# Designing a nanobody against an InsJ-like helix-turn-helix domain

The target was a bacterial protein containing a helix-turn-helix domain like that of InsJ, from insertion element IS150. The site was a largely helical surface mixing aromatic and charged side chains.

Target sequence: MDKYIVERRARVRLAWFKKHEEIGNISQVCREFGISRKTFYKWWPHYAKEGLAGLKDRSKRPKSHAKTMPKEIEELILKYYATKLATELAN

Starting nanobody: EVQLVESGGGLVQPGGSLRLSCAASGGTSSSYVVGWFRQAPGKEREFVAAIFLSDGLPAYADSVKGRFTISADNSKNTAYLQMNSLKPEDTAVYYCAKLNYVSYSDWGQGTLVTVSS

Backbone model:
């Protein structure tokens, strides 16, 4: 299940960059997704280099001490992007 | 649909400089990423630099940091790659492309950069 979690988190991060593409304002994206600008900048080079593939987790540490986004919130974000991707593919 | 045209390649001596341009046309927005890639003979294409065209946020490959600078001119819908301190290993065909959500597309035809004594 690590692979499923990695894919899900990558798609959450994709949402940040898709939103930035829509609105062109990093600070606003960070406010809307509840992330720091530092976090956005951390992932930007990976996204710029490889798109979605670059957004997959690279940590090998089995860390359980860090706070994670609540699962309910992650599912809501993924549902939003599944809907938006379906709309874009239908066009 | 965006059409991208590279220009600015040429022959330059080691330690020299060149500026590449990637002019975009046919799109209705400048809220997208333009990336530069390069491919030397017999090697895989590799990432060089990228920029959000609308707000100038850059990214670089480690091999070019400090030597290359990517920038944008939104009034001309153009990305620039300033290449300084060029080395023979920078010799390649340089391509620009647009990043959609998951991959690069709309590749230009490429511009050759040769760094040689």
């Amino acid at each position: 299940m690590d692979k499923y979690i990695v894919e899900r988190r990558a798609r959450v991060r994709l949402a940040w960059f898709k939103k930035h593409e829509e609105i062109g304002n990093i600070s606003q994206v960070c406010r809307e997704f509840g992330i720091s600008r530092k976090t956005f900048y951390k992932w930007w080079p990976h996204y710029a280099k490889e798109g979605l593939a670059g957004l997959k987790d690279r940590s090998k540490r089995p860390k359980s001490h860090a706070k994670t986004m609540p699962k309910e919130i992650e599912e809501l974000i993924l549902k939003y992007y599944a809907t938006k991707l379906a709309t874009e593919l239908a066009n | 649909e965006v059409q991208l045209v590279e220009s600015g390649g040429g022959l330059v001596q080691p330690g020299g400089s060149l500026r590449l341009s990637c002019a975009a046309s046919g799109g209705t927005s400048s809220s997208y990423v333009v990336g530069w890639f390069r491919q030397a003979p017999g090697k895989e294409r590799e990432f060089v630099a990228a920029i959000f065209l609308s707000d100038g946020l850059p990214a670089y490959a480690d091999s070019v940091k400090g030597r290359f600078t990517i920038s944008a001119d939104n009034s001309k819908n153009t990305a620039y790659l300033q290449m300084n301190s060029l080395k023979p290993e920078d010799t390649a065909v340089y391509y620009c492309a647009k990043l959609n959500y998951v991959s690069y597309s709309d590749w230009g035809q490429g511009t050759l950069v040769t760094v040689s004594s």

Both chains are numbered sequentially, without an antibody numbering scheme. All structures and effects on binding described here came from computation, not experiment.

Initially, the nanobody's CDR1 touched target Glu21 and Trp44, CDR2 lay against target residues including His20, Tyr41 and Trp44, and CDR3 reached target Lys18, Tyr47 and Ala48. Each trial mutated the best design so far, called the reference, and was compared with it.

## Trial 1: Position 31

Ser31 to Asn, in CDR1, was predicted to be advantageous and entered the reference. Serine had only packed against target Glu21, whereas the longer amide also hydrogen-bonded to its backbone. Binder Tyr101 gained hydrogen bonds to target Glu21 and the Leu52 backbone, while binder Ala59 and Val102 lost some packing. The benefit may therefore have extended beyond the mutated residue.

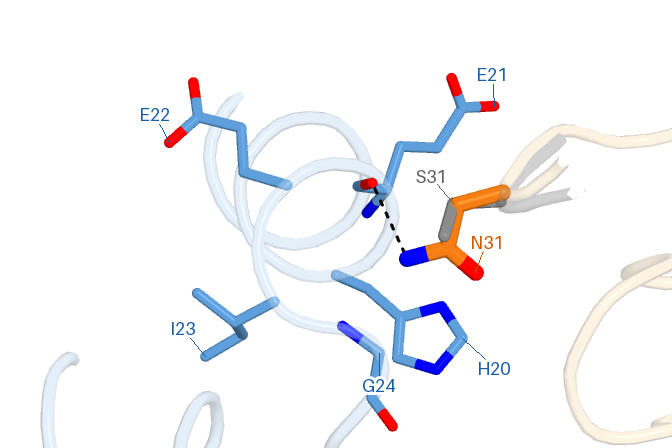
Ser31 to Asn near target Glu21, with the old side chain gray, the new one orange and target residues blue. In every panel, a dashed line is a polar contact in that particular model; the text counts only contacts that most of the models share.

## Trial 2: Position 99

Leu99 to Val, in CDR3, scored far below the reference. Leucine had packed against target Tyr47 and Gly51, and the shorter, β-branched valine may have fitted there poorly. No reliable binding arrangement emerged to confirm this.

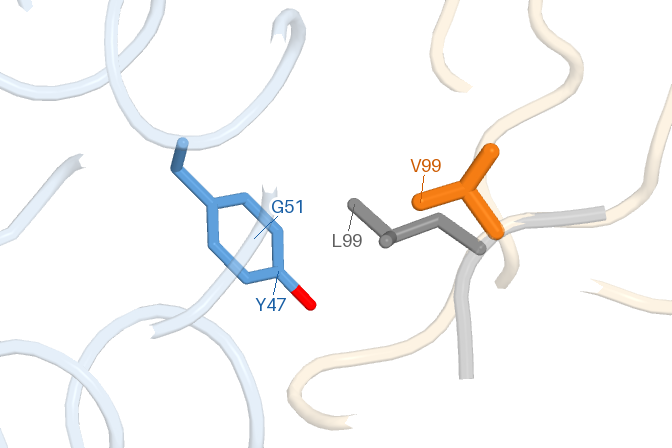
Leu99 to Val, overlaid on the reference pose beside target Tyr47 and Gly51.

## Trial 3: Position 101

With Tyr101 to Ser, in CDR3, the nanobody was predicted to bind much worse. Tyrosine had lain against target Leu14, Lys18 and Glu21, hydrogen-bonding to Glu21 and, backbone to backbone, to target Leu52. The variant could not be placed confidently, suggesting that this reference depended on the large side chain.

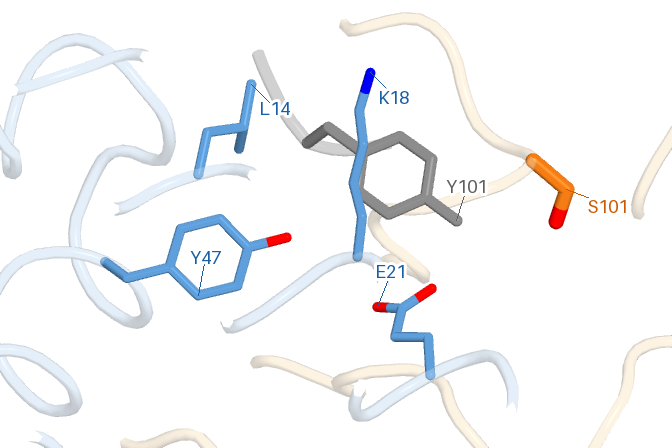
Tyr101 to Ser, overlaid on the reference pose near target Leu14, Lys18 and Glu21.

## Trial 4: Position 104

Tyr104 to Phe, in CDR3, was predicted to be severely damaging. Tyrosine had packed on target Ala48 and hydrogen-bonded to its backbone. Phenylalanine lacks only the hydroxyl, so that bond was probably important, although the variant's own contacts could not be modelled reliably.

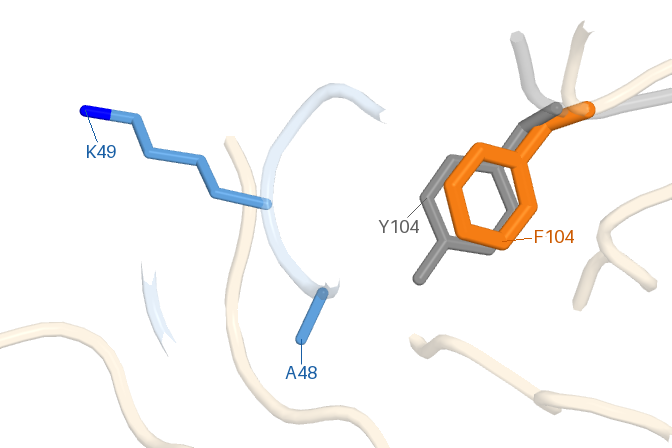
Tyr104 to Phe, overlaid on the reference pose beside target Ala48 and Lys49.

## Trial 5: Position 101

Tyr101 to Val gave a far poorer predicted binder, with no convincing complex. Valine is hydrophobic, but lacks both the ring that spanned target Leu14, Lys18 and Glu21 and the hydroxyl. In this reference, a small nonpolar group apparently could not replace them.

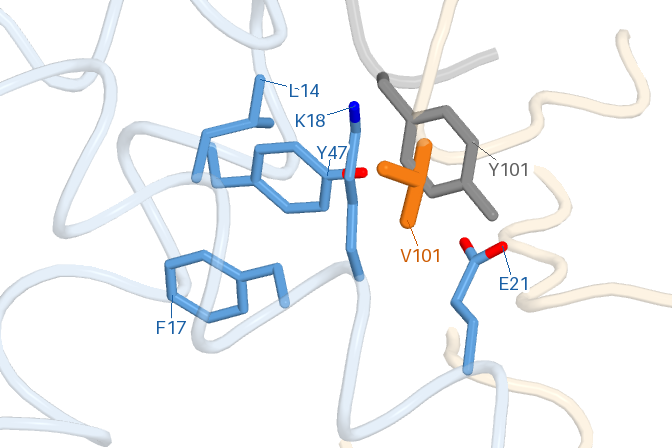
Tyr101 to Val, overlaid on the reference pose near target Leu14, Lys18 and Glu21.

## Trial 6: Positions 31, 58, 99 and 102

Together, Asn31 to Phe, Pro58 to Asp, Leu99 to Trp and Val102 to Ile scored far below the reference. Phenylalanine removed the amide bonded to target Glu21, aspartate put a charge where CDR2 met target Trp44, and tryptophan added bulk near target Tyr47. Binder Val102 had only grazed the target. The complex was too uncertain to single out a cause.

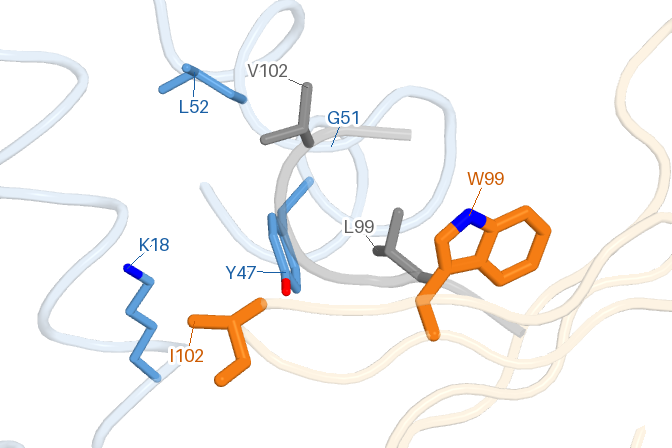
Leu99 to Trp and Val102 to Ile, overlaid on the reference pose near target Tyr47, Gly51 and Leu52.

## Trial 7: Position 33

Val33 to Thr, in CDR1, produced a better predicted binder, which became the reference. Threonine has valine's shape, with a hydroxyl replacing one methyl, and both packed on target Trp44. The pose shifted and binder Ala59 regained contact with target Pro45. Improved seating may have helped, but the local contacts did not explain the gain.

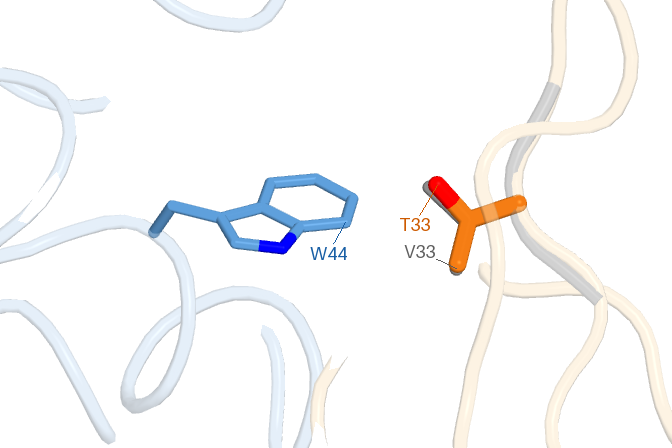
Val33 to Thr beside target Trp44, with the old binder overlaid on the new pose.

## Trial 8: Positions 52, 58, 99 and 101

The combination of Phe52 to Tyr, Pro58 to Thr, Leu99 to Gly and Tyr101 to Phe was predicted to bind far worse. The first two altered CDR2 around target His20 and Trp44. Glycine removed the side chain touching target Tyr47, and phenylalanine removed the hydroxyl near target Glu21. Those CDR3 losses were plausible causes, but none was isolated and no dependable pose emerged.

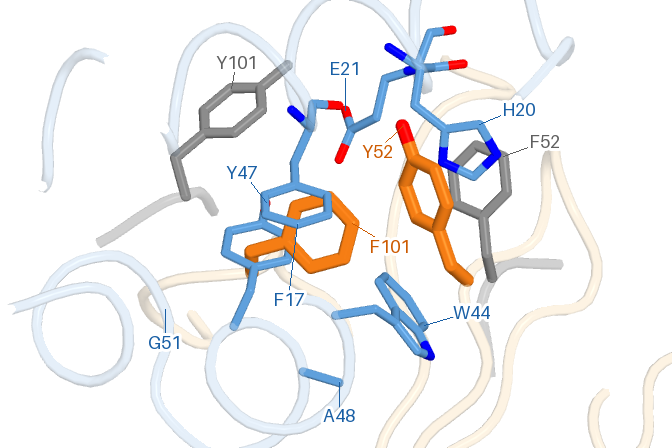
Tyr101 to Phe and Phe52 to Tyr, overlaid on the reference pose near target His20, Glu21 and Trp44.

## Trial 9: Positions 57, 59, 101 and 102

Leu57 to Ile, Ala59 to Val, Tyr101 to Leu and Val102 to Thr were jointly predicted to be very damaging. The nanobody left its site. Position 57 exchanged target Ile26, Tyr41 and Trp44 for Tyr80, and position 59 left target Trp44 and Pro45 to brush Leu76. Neither CDR3 replacement held a steady contact. Added β-branching may have disturbed the fit, but individual effects were inseparable.

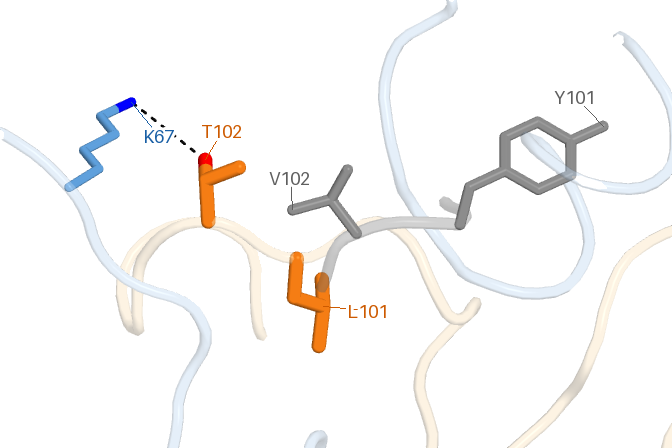
Tyr101 to Leu and Val102 to Thr with target Lys67, the old binder overlaid on the new pose.

## Trial 10: Positions 32, 59, 102 and 104

A variant carrying Tyr32 to Trp, Ala59 to Ser, Val102 to Asp and Tyr104 to Phe scored far below the reference and had no credible pose. Binder residues 32 and 102 had been marginal contacts, while serine added polarity against target Trp44 and Pro45. Losing the binder's Tyr104 hydroxyl might have sufficed, given trial 4, leaving the other mutations unjudged.

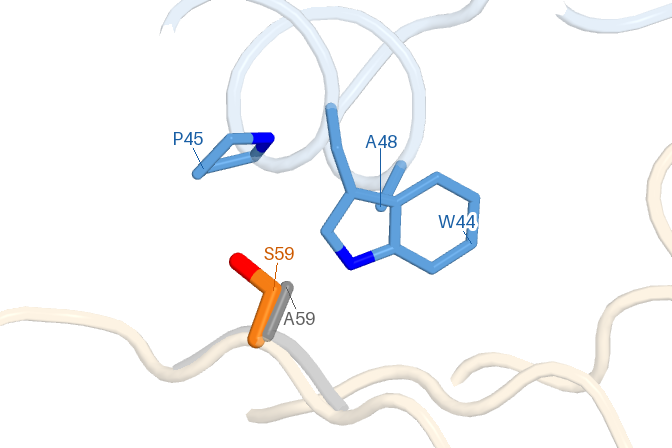
Ala59 to Ser, overlaid on the reference pose near target Trp44, Pro45 and Ala48.

## Trial 11: Position 55

Asp55 to Leu, in CDR2, made a poorer predicted binder. Aspartate had hydrogen-bonded to target His20, whereas leucine packed against His20 and Gly24. Binder Val102 gained a backbone hydrogen bond with target Leu52, but the new contacts apparently did not repay the lost polar bond in this setting.

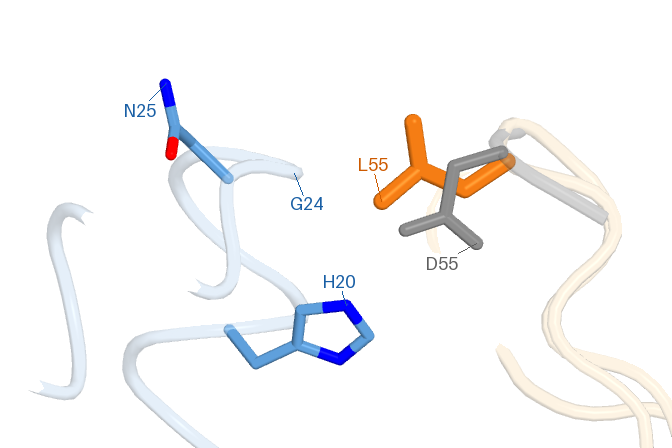
Asp55 to Leu near target His20 and Gly24, with the old binder overlaid on the new pose.

## Trial 12: Position 99

Predicted binding was much worse after Leu99 to Tyr, and the complex could not be modelled with confidence. Both smaller and larger replacements had now fared badly, suggesting that the space beside target Tyr47 and Gly51 specifically suited leucine's size and shape.

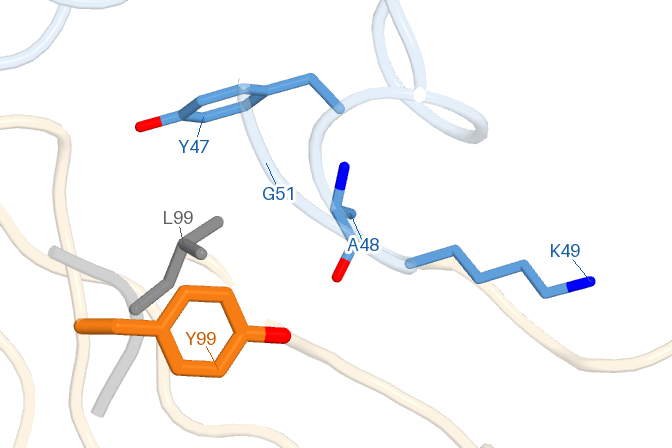
Leu99 to Tyr, overlaid on the reference pose near target Tyr47 and Gly51.

## Trial 13: Position 55

Asp55 to Phe scored below the reference. The ring packed on target Gly24, and the hydrogen bond to target His20 disappeared. As with leucine, the result suggested a cost to leaving that histidine without a polar partner.

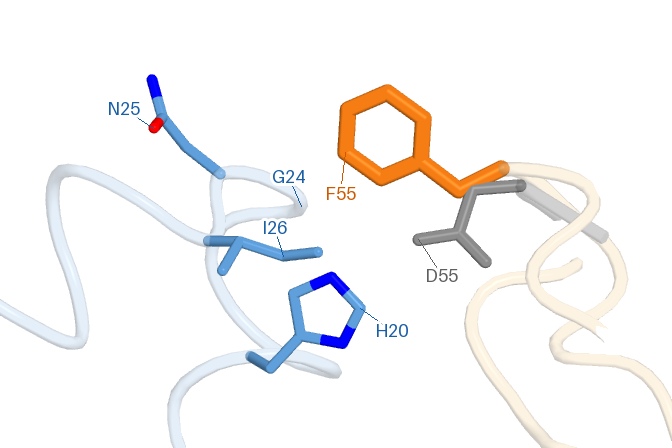
Asp55 to Phe near target His20 and Gly24.

## Trial 14: Position 31

The reversion Asn31 to Ser was predicted to be tolerated, scoring about level with the reference, which kept asparagine. Serine now made the same hydrogen bond to the target Glu21 backbone, and binder Val102 gained a backbone bond with target Leu52. In this pose, either small polar residue seemed adequate.

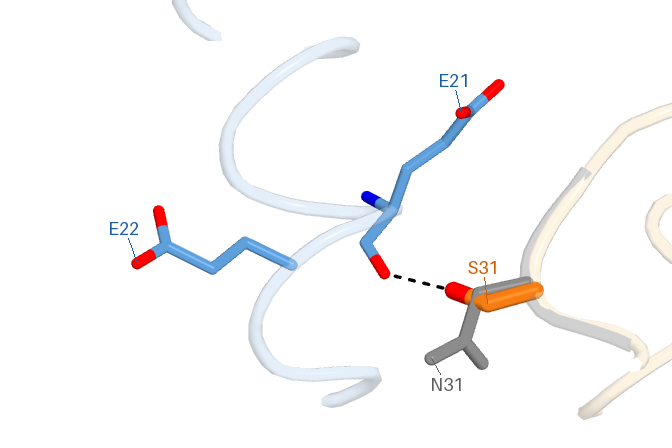
Asn31 to Ser beside target Glu21 and Glu22.

## Trial 15: Positions 52, 55, 58 and 102

Phe52 to Tyr, Asp55 to Leu, Pro58 to Thr and Val102 to Gly together scored above the reference, and all were carried forward. Binder Tyr52 kept packing on target His20 and Trp44 and added a hydrogen bond to His20. That may have freed position 55 from its polar role, and leucine there now packed against target His20 and Phe40. Binder Thr58 only skimmed target Trp44, losing proline's backbone bond.

Where valine had made little contact, the flexible Gly102 used its backbone to hydrogen-bond with target Tyr47 and Leu52. As the pose shifted, binder Thr33 bonded to target Trp44, and the binder's Tyr60 backbone to target Lys49. Binder Asn31 lost its hydrogen bond, and Leu99 and Tyr101 lost some packing. No single mutation could be credited.

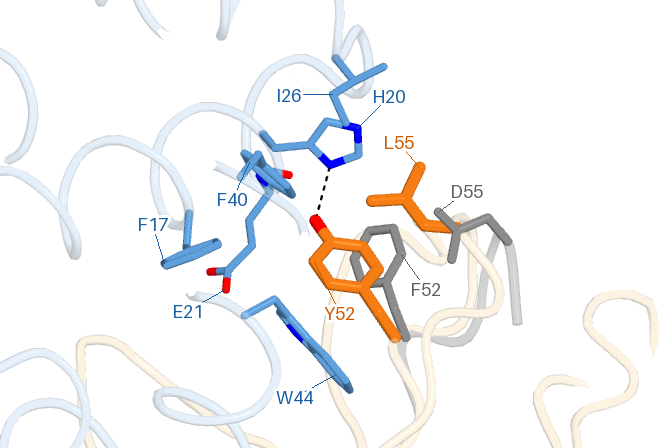
Phe52 to Tyr and Asp55 to Leu near target His20, Phe40 and Trp44, with the old binder overlaid on the new pose.

## Trial 16: Position 101

Tyr101 to Val was predicted to be roughly neutral, and the reference kept tyrosine. The ring had packed on target Lys18 and Leu85, while valine merely brushed target Leu14, Lys18 and Tyr47. The contrast with trial 5 suggested that the remodelled interface relied less on this side chain, perhaps because binder Gly102 now anchored CDR3.

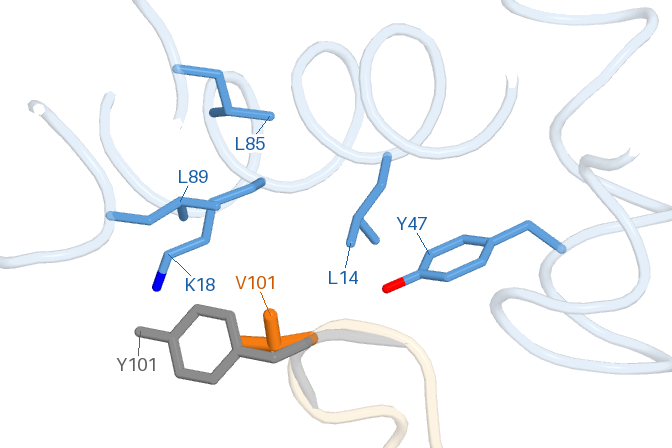
Tyr101 to Val near target Leu14, Lys18, Tyr47 and Leu85.

## What the target wants from a binder

The best design was that of trial 15, which combined Asn31, Thr33, Tyr52, Leu55, Thr58 and Gly102. It had a confidently modelled interface and was predicted to bind far better than the starting nanobody.

Final sequence: EVQLVESGGGLVQPGGSLRLSCAASGGTSSNYTVGWFRQAPGKEREFVAAIYLSLGLTAYADSVKGRFTISADNSKNTAYLQMNSLKPEDTAVYYCAKLNYGSYSDWGQGTLVTVSS

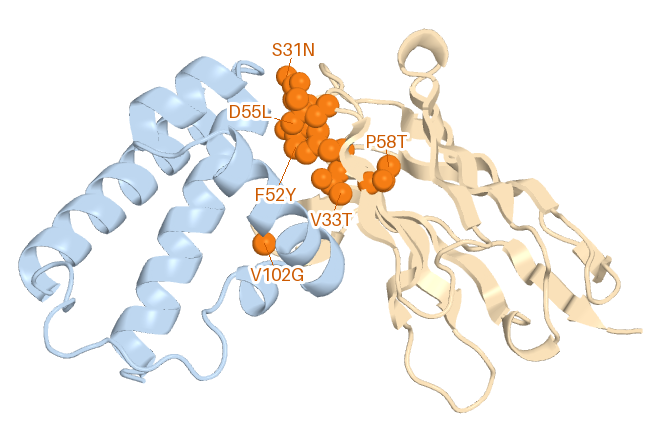
The final complex, with the target pale blue, the binder pale orange and side chains differing from the start as orange spheres.

The predictions favored surrounding target Trp44 with binder Thr33, Tyr52, Leu57 and Ala59, and giving target His20 a hydrogen-bond partner. Aspartate at binder position 55 could be that partner; leucine was favorable there only in a combination where Tyr52 took over. Either small polar residue tried at position 31 eventually served against target Glu21.

In CDR3, the predictions favored Leu99 against target Tyr47 and the Tyr104 hydroxyl against the target Ala48 backbone, with glycine at 102 supplying backbone bonds in the best combination. They argued against resizing Leu99, removing that hydroxyl or leaving target His20 unpaired. Shrinking binder Tyr101 was tolerated only after the interface had been remodelled, so each preference should be read in the context of its neighbors.